Ranking minibinder variants against 5-keto-2-deoxygluconokinase

The target is bacterial 5-keto-2-deoxygluconokinase.

Target sequence, possibly one domain of the protein: MNAAVKRLDVICIGRVAVDLYAQQIGSRLEDVASFAKYLGGSSGNVAFGTAIQGLKSAMLARVGDEHNGRFLRETLNRAGVDTEYLITDKSRLTALVMLGIKDQETFPLIFYRDNCADMALNA

Starting minibinder sequence: VRYRRVGGIDVYDVDIREGETVNVPLISDDPDDDREHYLRIRLVNGEIEILSYTRPAPNFVVIIRR

A model of the two together, with the target as the first chain:
Amino acid sequence: MNAAVKRLDVICIGRVAVDLYAQQIGSRLEDVASFAKYLGGSSGNVAFGTAIQGLKSAMLARVGDEHNGRFLRETLNRAGVDTEYLITDKSRLTALVMLGIKDQETFPLIFYRDNCADMALNA
Amino acid sequence: VRYRRVGGIDVYDVDIREGETVNVPLISDDPDDDREHYLRIRLVNGEIEILSYTRPAPNFVVIIRR
């Protein structure tokens, strides 16, 4: 048995970010005092979900070399996602998205991803 | 390669055989983005080798079928 053989079922490509969800539902984002941290990015969440369902998935992306980048890598690893192709960028930060829930129709968003690892890296 | 869009995510089904190299052309839905996007992979001894892909990449999901 070759333990180094990778049988990939799904390859997810794109961006991963940290989503910060407001914990004071119904508050304006200006008034929110605390946030819950989650894996963000649609392709990243597909990688997570497919791995939980028992498929062999990989995530091709970049994260920063700091606590949020480690959070994303560790979250994906715990789900069973192959993170060999998840590159740690030593010069840029991991992207953040702050999300609020003010009411059933109002969901404010702030994107902190200018010059972040997920946007700035080339091949 | 078969393409479909699911929940705002571009999904590609790729049939690949042992020893085969496949270039998966990835389609941007941004009409102002005329850059070529791709994922290039090879199946070697049951293992997927990722050869190259475009960066920055839009969000794509590639499903490998052997």

Every structure and outcome here is a prediction, and nothing has been measured.

What happens when E47N trades a glutamate in the binder's fifth strand for a shorter, uncharged asparagine?

Result: The replacement is computed to be neutral, so the starting design remains the reference, the best design so far. Either side chain rests against the target's Val5 and Lys6, which suggests that the negative charge adds little despite the lysine next to it.

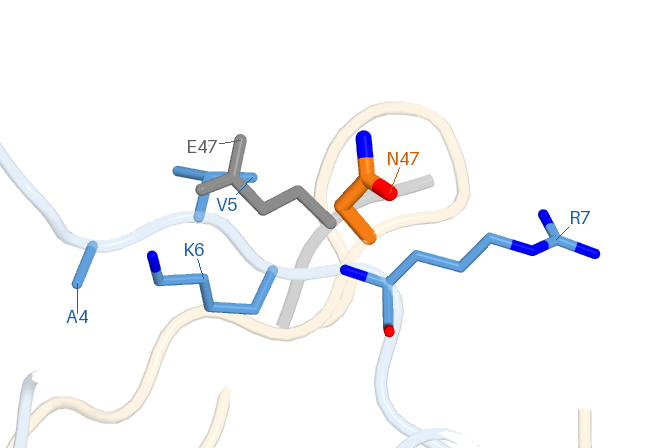
E47N is shown with the old side chain in gray, the new one in orange, and target residues Ala4, Val5, Lys6 and Arg7 in blue. The close-ups each come from a single predicted structure, whose polar contacts are dashed; some don't hold up in repeat predictions, and the text doesn't count them.

How does the binder fare with Y53F, which removes a hydroxyl from a ring on the same strand?

Result: This variant is computed to be about level with the reference and is not kept. The binder's Tyr53 lies against the target's Ile13 and Leu60, while phenylalanine meets Leu60 and Tyr85. Binder Ala57 also gains a backbone hydrogen bond to target Arg15. Either ring seems to suit this hydrophobic patch.

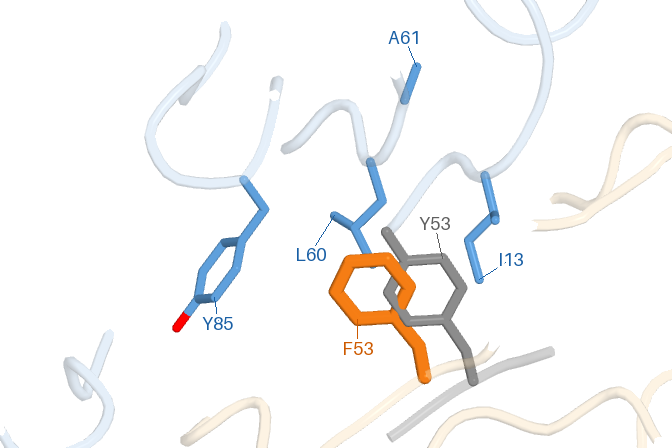
Y53F is shown with target residues Ile13, Leu60, Ala61 and Tyr85.

What does G8D do, placing an aspartate where a binder loop has a glycine?

Result: It is computed to be favorable, and the variant becomes the reference. The binder's Gly8 has no lasting contact with the target, whereas Asp8 forms a hydrogen bond with target Ser42. A carboxylate is a good acceptor for a serine hydroxyl, so this bond plausibly explains the gain. Binder Asn59 also moves a hydrogen bond from the backbone of target Arg15 to that of Ser43.

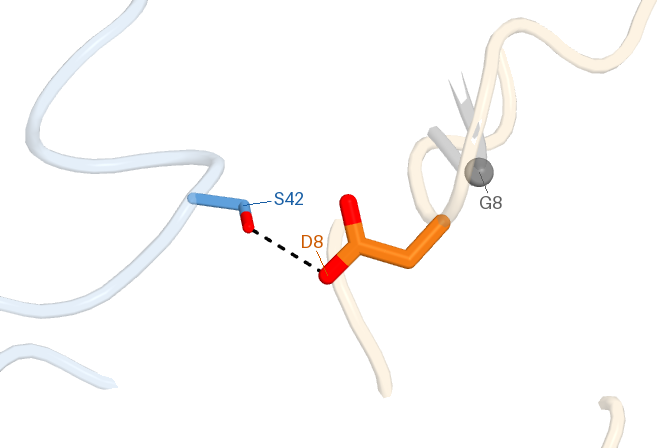
G8D is shown beside target Ser42.

What comes of T54F/F60V, which adds an aromatic ring to a binder loop and removes one from the sixth strand?

Result: The pair is computed to be favorable, and both replacements enter the reference. The binder's Phe54 sits against target Asn122, which threonine only grazes. Binder Val60, like the phenylalanine before it, touches target Ile13 and shares a backbone hydrogen bond with it. Elsewhere, binder Arg55 reaches target Ile13, and binder Val61 leaves target Cys12. Valine's preference for strands may help, but the credit cannot be assigned to either replacement.

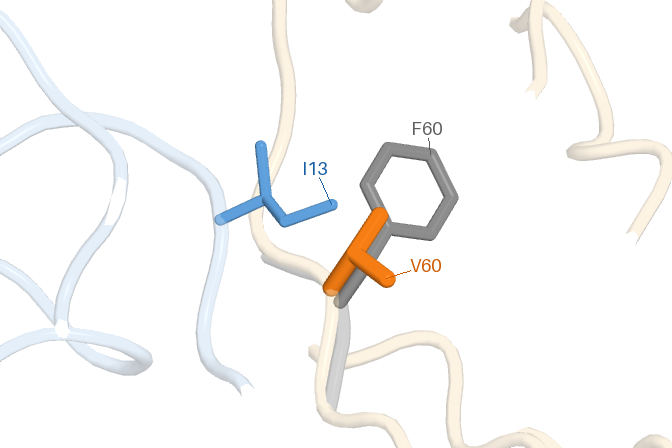
F60V is shown beside target Ile13.

How does G46R, a long, positive side chain in place of a loop glycine, affect the binder?

Result: The computed effect is neutral, and the reference stands. The binder's Gly46 only brushes the target's Lys6 and Arg7, and arginine makes just a faint contact with Arg7. Binder Tyr53 now touches target Asn122 and hydrogen bonds to its backbone, with no evident benefit.

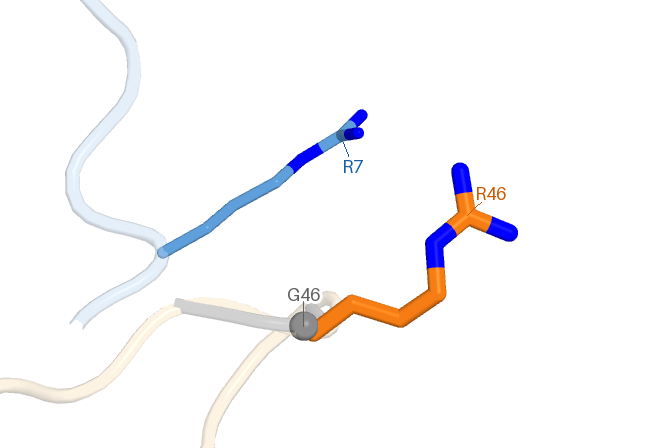
G46R is shown near target Arg7.

What follows from E47V/Y53K, which removes a negative charge from the binder's fifth strand and adds a positive one farther along?

Result: This variant is computed to be unfavorable and is set aside. In the reference, binder Tyr53 lies against the target's Ile13, Leu60 and Leu121, and lysine retains only Leu121. Binder Val47 touches target Val5 as well as Lys6. Binder Arg55 loses target Ile13, while binder Val61 regains target Cys12. The likelier cause is a flexible, charged side chain covering the hydrophobic patch less well than a ring, though neither replacement is tested alone.

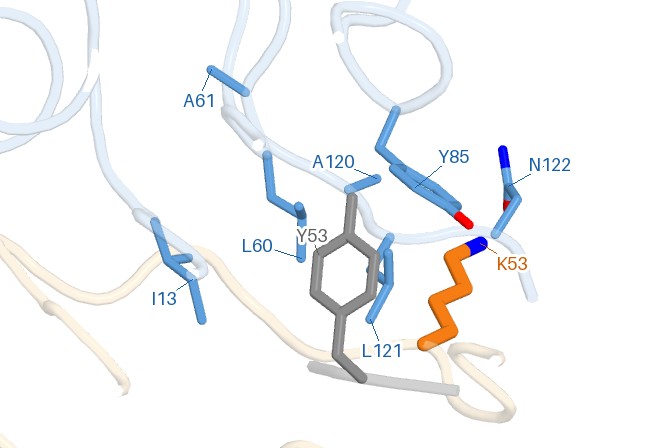
Y53K is shown with target residues including Ile13, Leu60, Tyr85 and Leu121.

What about L26V/Y53E, which shortens a leucine in a binder loop and puts glutamate in the fifth strand?

Result: Together they are computed to be unfavorable, so the reference is unchanged. The binder's Glu53 holds none of tyrosine's contacts with the target's Ile13, Leu60 and Leu121, and binder Val26 gives up leucine's marginal touch on Ile13. Again binder Arg55 leaves target Ile13 and binder Val61 meets target Cys12. Since variants with either charge at position 53 fall behind while phenylalanine is tolerated, the loss of nonpolar surface is a reasonable explanation, although the accompanying replacements may contribute.

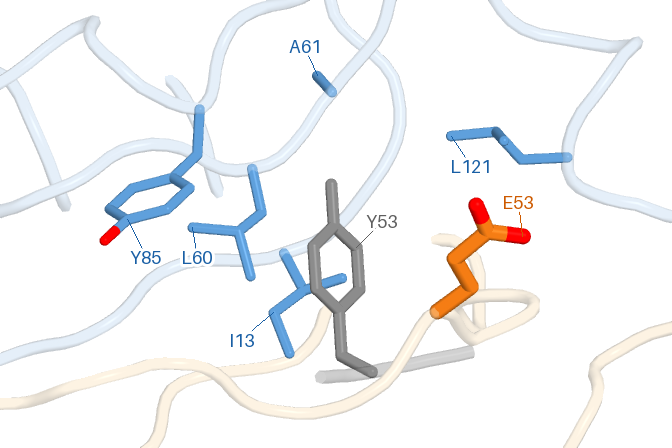
Y53E is shown with target residues Ile13, Leu60, Ala61, Tyr85 and Leu121.

How does the binder respond to E47D/V60Y, with a shorter acid in the fifth strand and a tyrosine in the sixth?

Result: The combination is computed to be strongly unfavorable, and neither replacement is kept. Binder Tyr60 preserves the backbone bond and contact with target Ile13. Binder Asp47 touches the target's Val5, Lys6 and Arg7 and hydrogen bonds to the Arg7 backbone, and binder Arg55 bonds to the backbone of target Gly14. The visible loss is between binder Tyr53 and target Ile13. A bulky ring may fit poorly at position 60, but the contacts do not explain so large a drop.

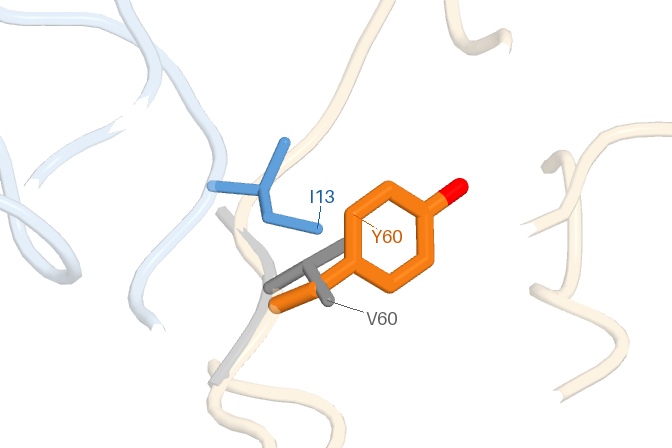
V60Y is shown beside target Ile13.

What is the effect of P58G, which exchanges a rigid proline for a flexible glycine just before the binder's sixth strand?

Result: Glycine is computed to be favorable and joins the reference. Both residues only skim the target's Ile13 and Gly14, with glycine also brushing Arg15, so direct contacts hardly account for the gain. A freer backbone may let the neighboring strand settle more comfortably against the target.

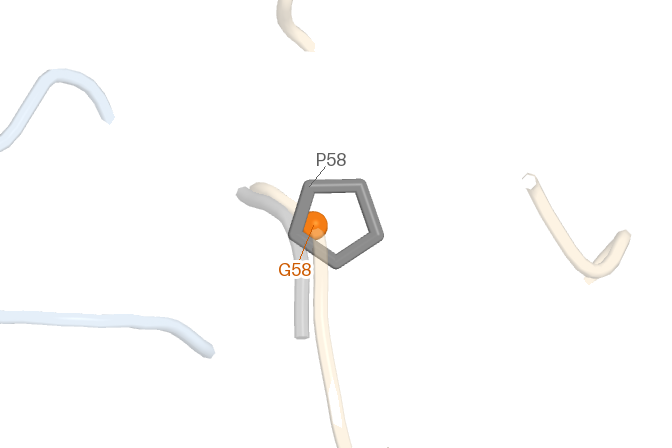
P58G is shown with no target residue close enough to be drawn.

What does S52D do by adding a negative charge to the binder's fifth strand?

Result: It is computed to make little difference, and serine stays. Neither residue holds a steady contact with the target, which fits the lack of an effect.

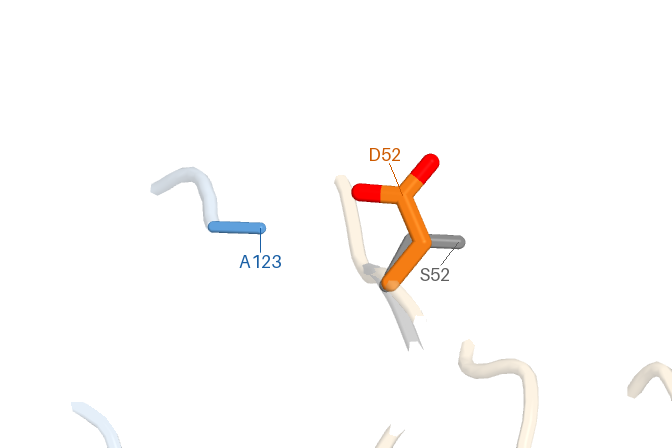
S52D is shown with target Ala123.

How does R55E/N59D fare, reversing a charge in a binder loop and turning an amide in the sixth strand into an acid?

Result: The variant is computed to be neutral and is not carried forward. Binder Asp59 keeps asparagine's contacts with the target's Ser42 and Ser43, including hydrogen bonds to the side chain and backbone of Ser43. Binder Glu55 touches target Leu121, where arginine touches Ile13. Binder Arg66 gains a salt bridge with target Asp9, and binder Tyr53 loses target Ile13. Aspartate, similar in shape to asparagine, appears able to do the same job.

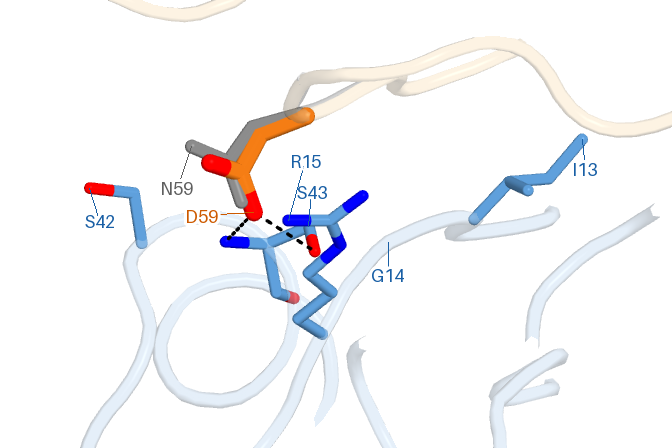
N59D is shown with target residues Ile13, Gly14, Arg15, Ser42 and Ser43.

What happens when L39I moves the branch point of a side chain in the binder's fourth strand?

Result: The computed outcome is essentially unchanged, and the reference keeps leucine. Both isomers nestle against the target's Ile11 and Ile13, so hydrophobic character may matter more here than exact shape.

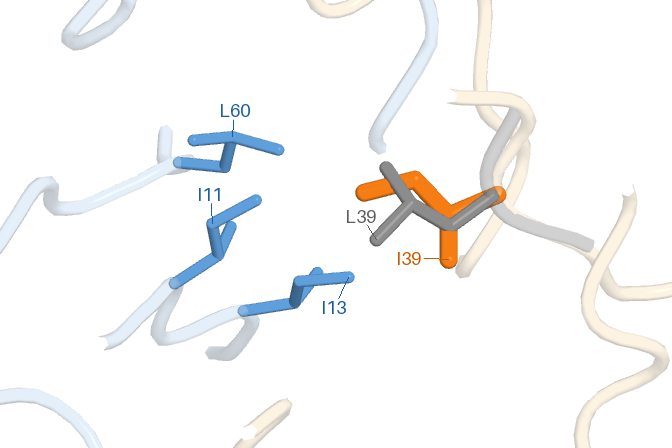
L39I is shown with target residues Ile11, Ile13 and Leu60.

What comes of V60M, a longer, flexible nonpolar side chain in the binder's sixth strand?

Result: Methionine is computed to be on a par with valine, which stays. The backbone bond and contact with target Ile13 persist, and binder Arg55 gains a hydrogen bond to the backbone of target Ala120. Binder Tyr53 loses target Ile13 here too, so that loss alone is unlikely to explain E47D/V60Y. Position 60 seems to accept extra length in a flexible side chain.

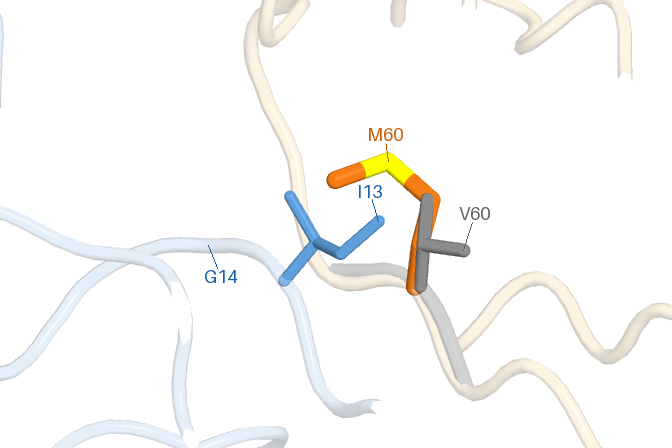
V60M is shown with target residues Ile13 and Gly14.

How does the binder respond to N59L, which swaps the sixth strand's amide for a hydrocarbon of similar size?

Result: This replacement is computed to be strongly unfavorable, and asparagine remains. Binder Leu59 still lies against the target's Ser42 and Ser43, but the hydrogen bonds to the side chain and backbone of Ser43 are gone. Leucine probably covers polar groups without offering them a partner, a reading consistent with the tolerance for aspartate.

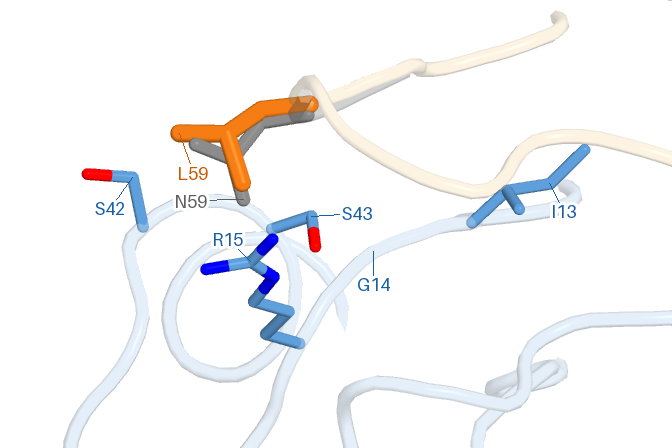
N59L is shown with target residues Ile13, Gly14, Arg15, Ser42 and Ser43.

What follows from D10N/F54T, which removes a charge from the binder's second strand and returns loop position 54 to threonine?

Result: The pair is computed to be favorable and becomes the reference. Binder position 10 has no stable target contact in either form. Binder Phe54 by now only grazes target Asn122, and threonine lightly touches target Ile13. The clearer changes lie elsewhere: binder Arg35 meets target Leu121 and hydrogen bonds to its backbone, binder Arg55 reaches target Ala61, and binder Tyr53 leaves target Ile13. The benefit may be indirect, and neither replacement is isolated. The ring at position 54 does appear dispensable.

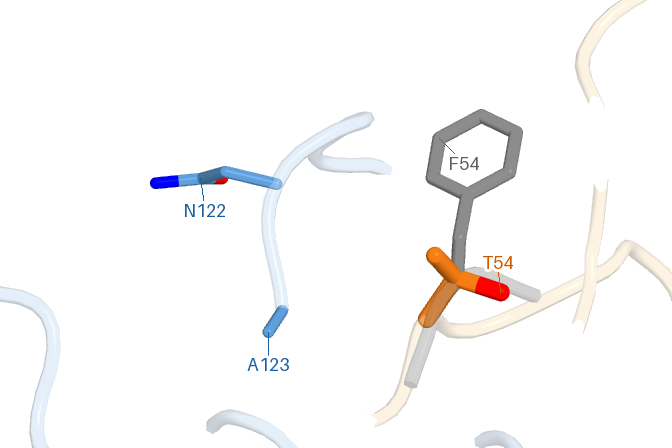
F54T is shown with target residues Asn122 and Ala123.

What does E49A do, trimming a glutamate in the binder's fifth strand to alanine?

Result: It is computed to be neutral, leaving the reference as it is. The binder's Glu49 has no persistent contact, and alanine only brushes the target's Ala3, Ala4 and Val5. The hydrogen bond from binder Arg35 to the backbone of target Leu121 disappears, which suggests that it is not essential.

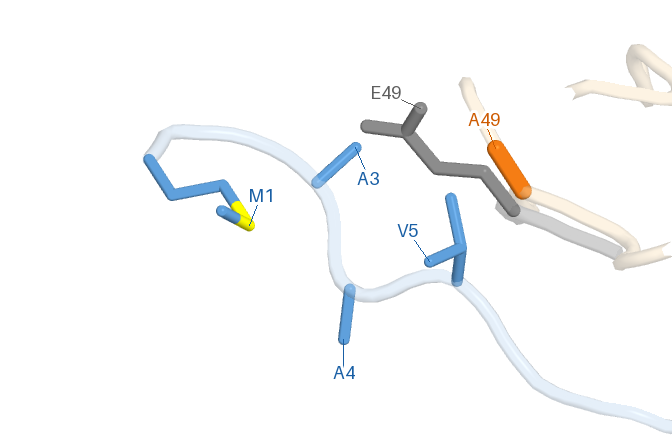
E49A is shown with target residues Met1, Ala3, Ala4 and Val5.

What is the effect of I63V, which slightly shortens a side chain in the binder's sixth strand?

Result: The variant is computed to be neither favorable nor unfavorable, and isoleucine stays. Both residues make only a glancing contact with target Asp9, so the interface probably has little to gain or lose.

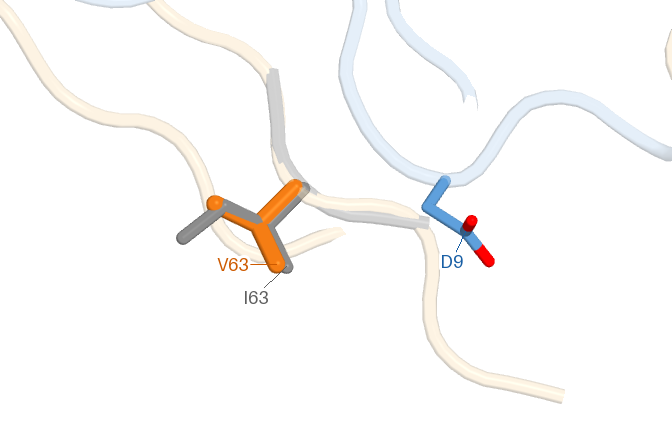
I63V is shown near target Asp9.

The best design overall is the reference reached with D10N/F54T. It differs from the start by G8D/D10N/P58G/F60V, since position 54 is threonine again. It is computed to be far more favorable than the start, and its interface is predicted with confidence.

Final minibinder sequence: VRYRRVGDINVYDVDIREGETVNVPLISDDPDDDREHYLRIRLVNGEIEILSYTRPAGNVVVIIRR

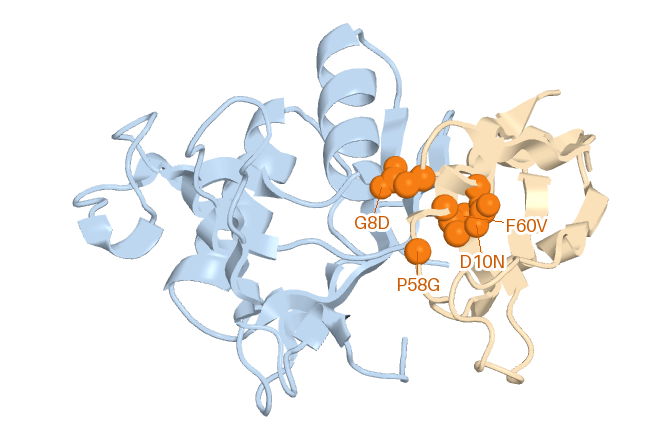
The final complex is shown with the target in pale blue, the binder in pale orange, and side chains that differ from the start as orange spheres.

The predictions favor a binder that pairs a strand with the target, with backbone hydrogen bonds from binder Val60, Val62 and Ile64 to target Ile13, Ile11 and Asp9, respectively. Nonpolar side chains surround this pairing: binder Leu39 meets target Ile11 and Ile13, binder Ile48 meets target Leu8, binder Ile50 meets target Ile11, Leu60 and Tyr85, and binder Val61 meets target Val46. Leucine or isoleucine serves at binder position 39, tyrosine or phenylalanine at 53, and valine or methionine at 60. Binder Arg35 and Arg55 reach the end of the target chain in the final model, though neither is shown to be required.

At the target's Ser42 and Ser43, the predictions favor small hydrogen-bonding partners, namely aspartate at binder position 8 and asparagine, or perhaps aspartate, at 59, with glycine preferred to proline at 58. They argue most directly against a nonpolar residue such as leucine at 59. On the weaker evidence of paired replacements, they also discourage a charged residue at 53 and a bulky aromatic ring at 60.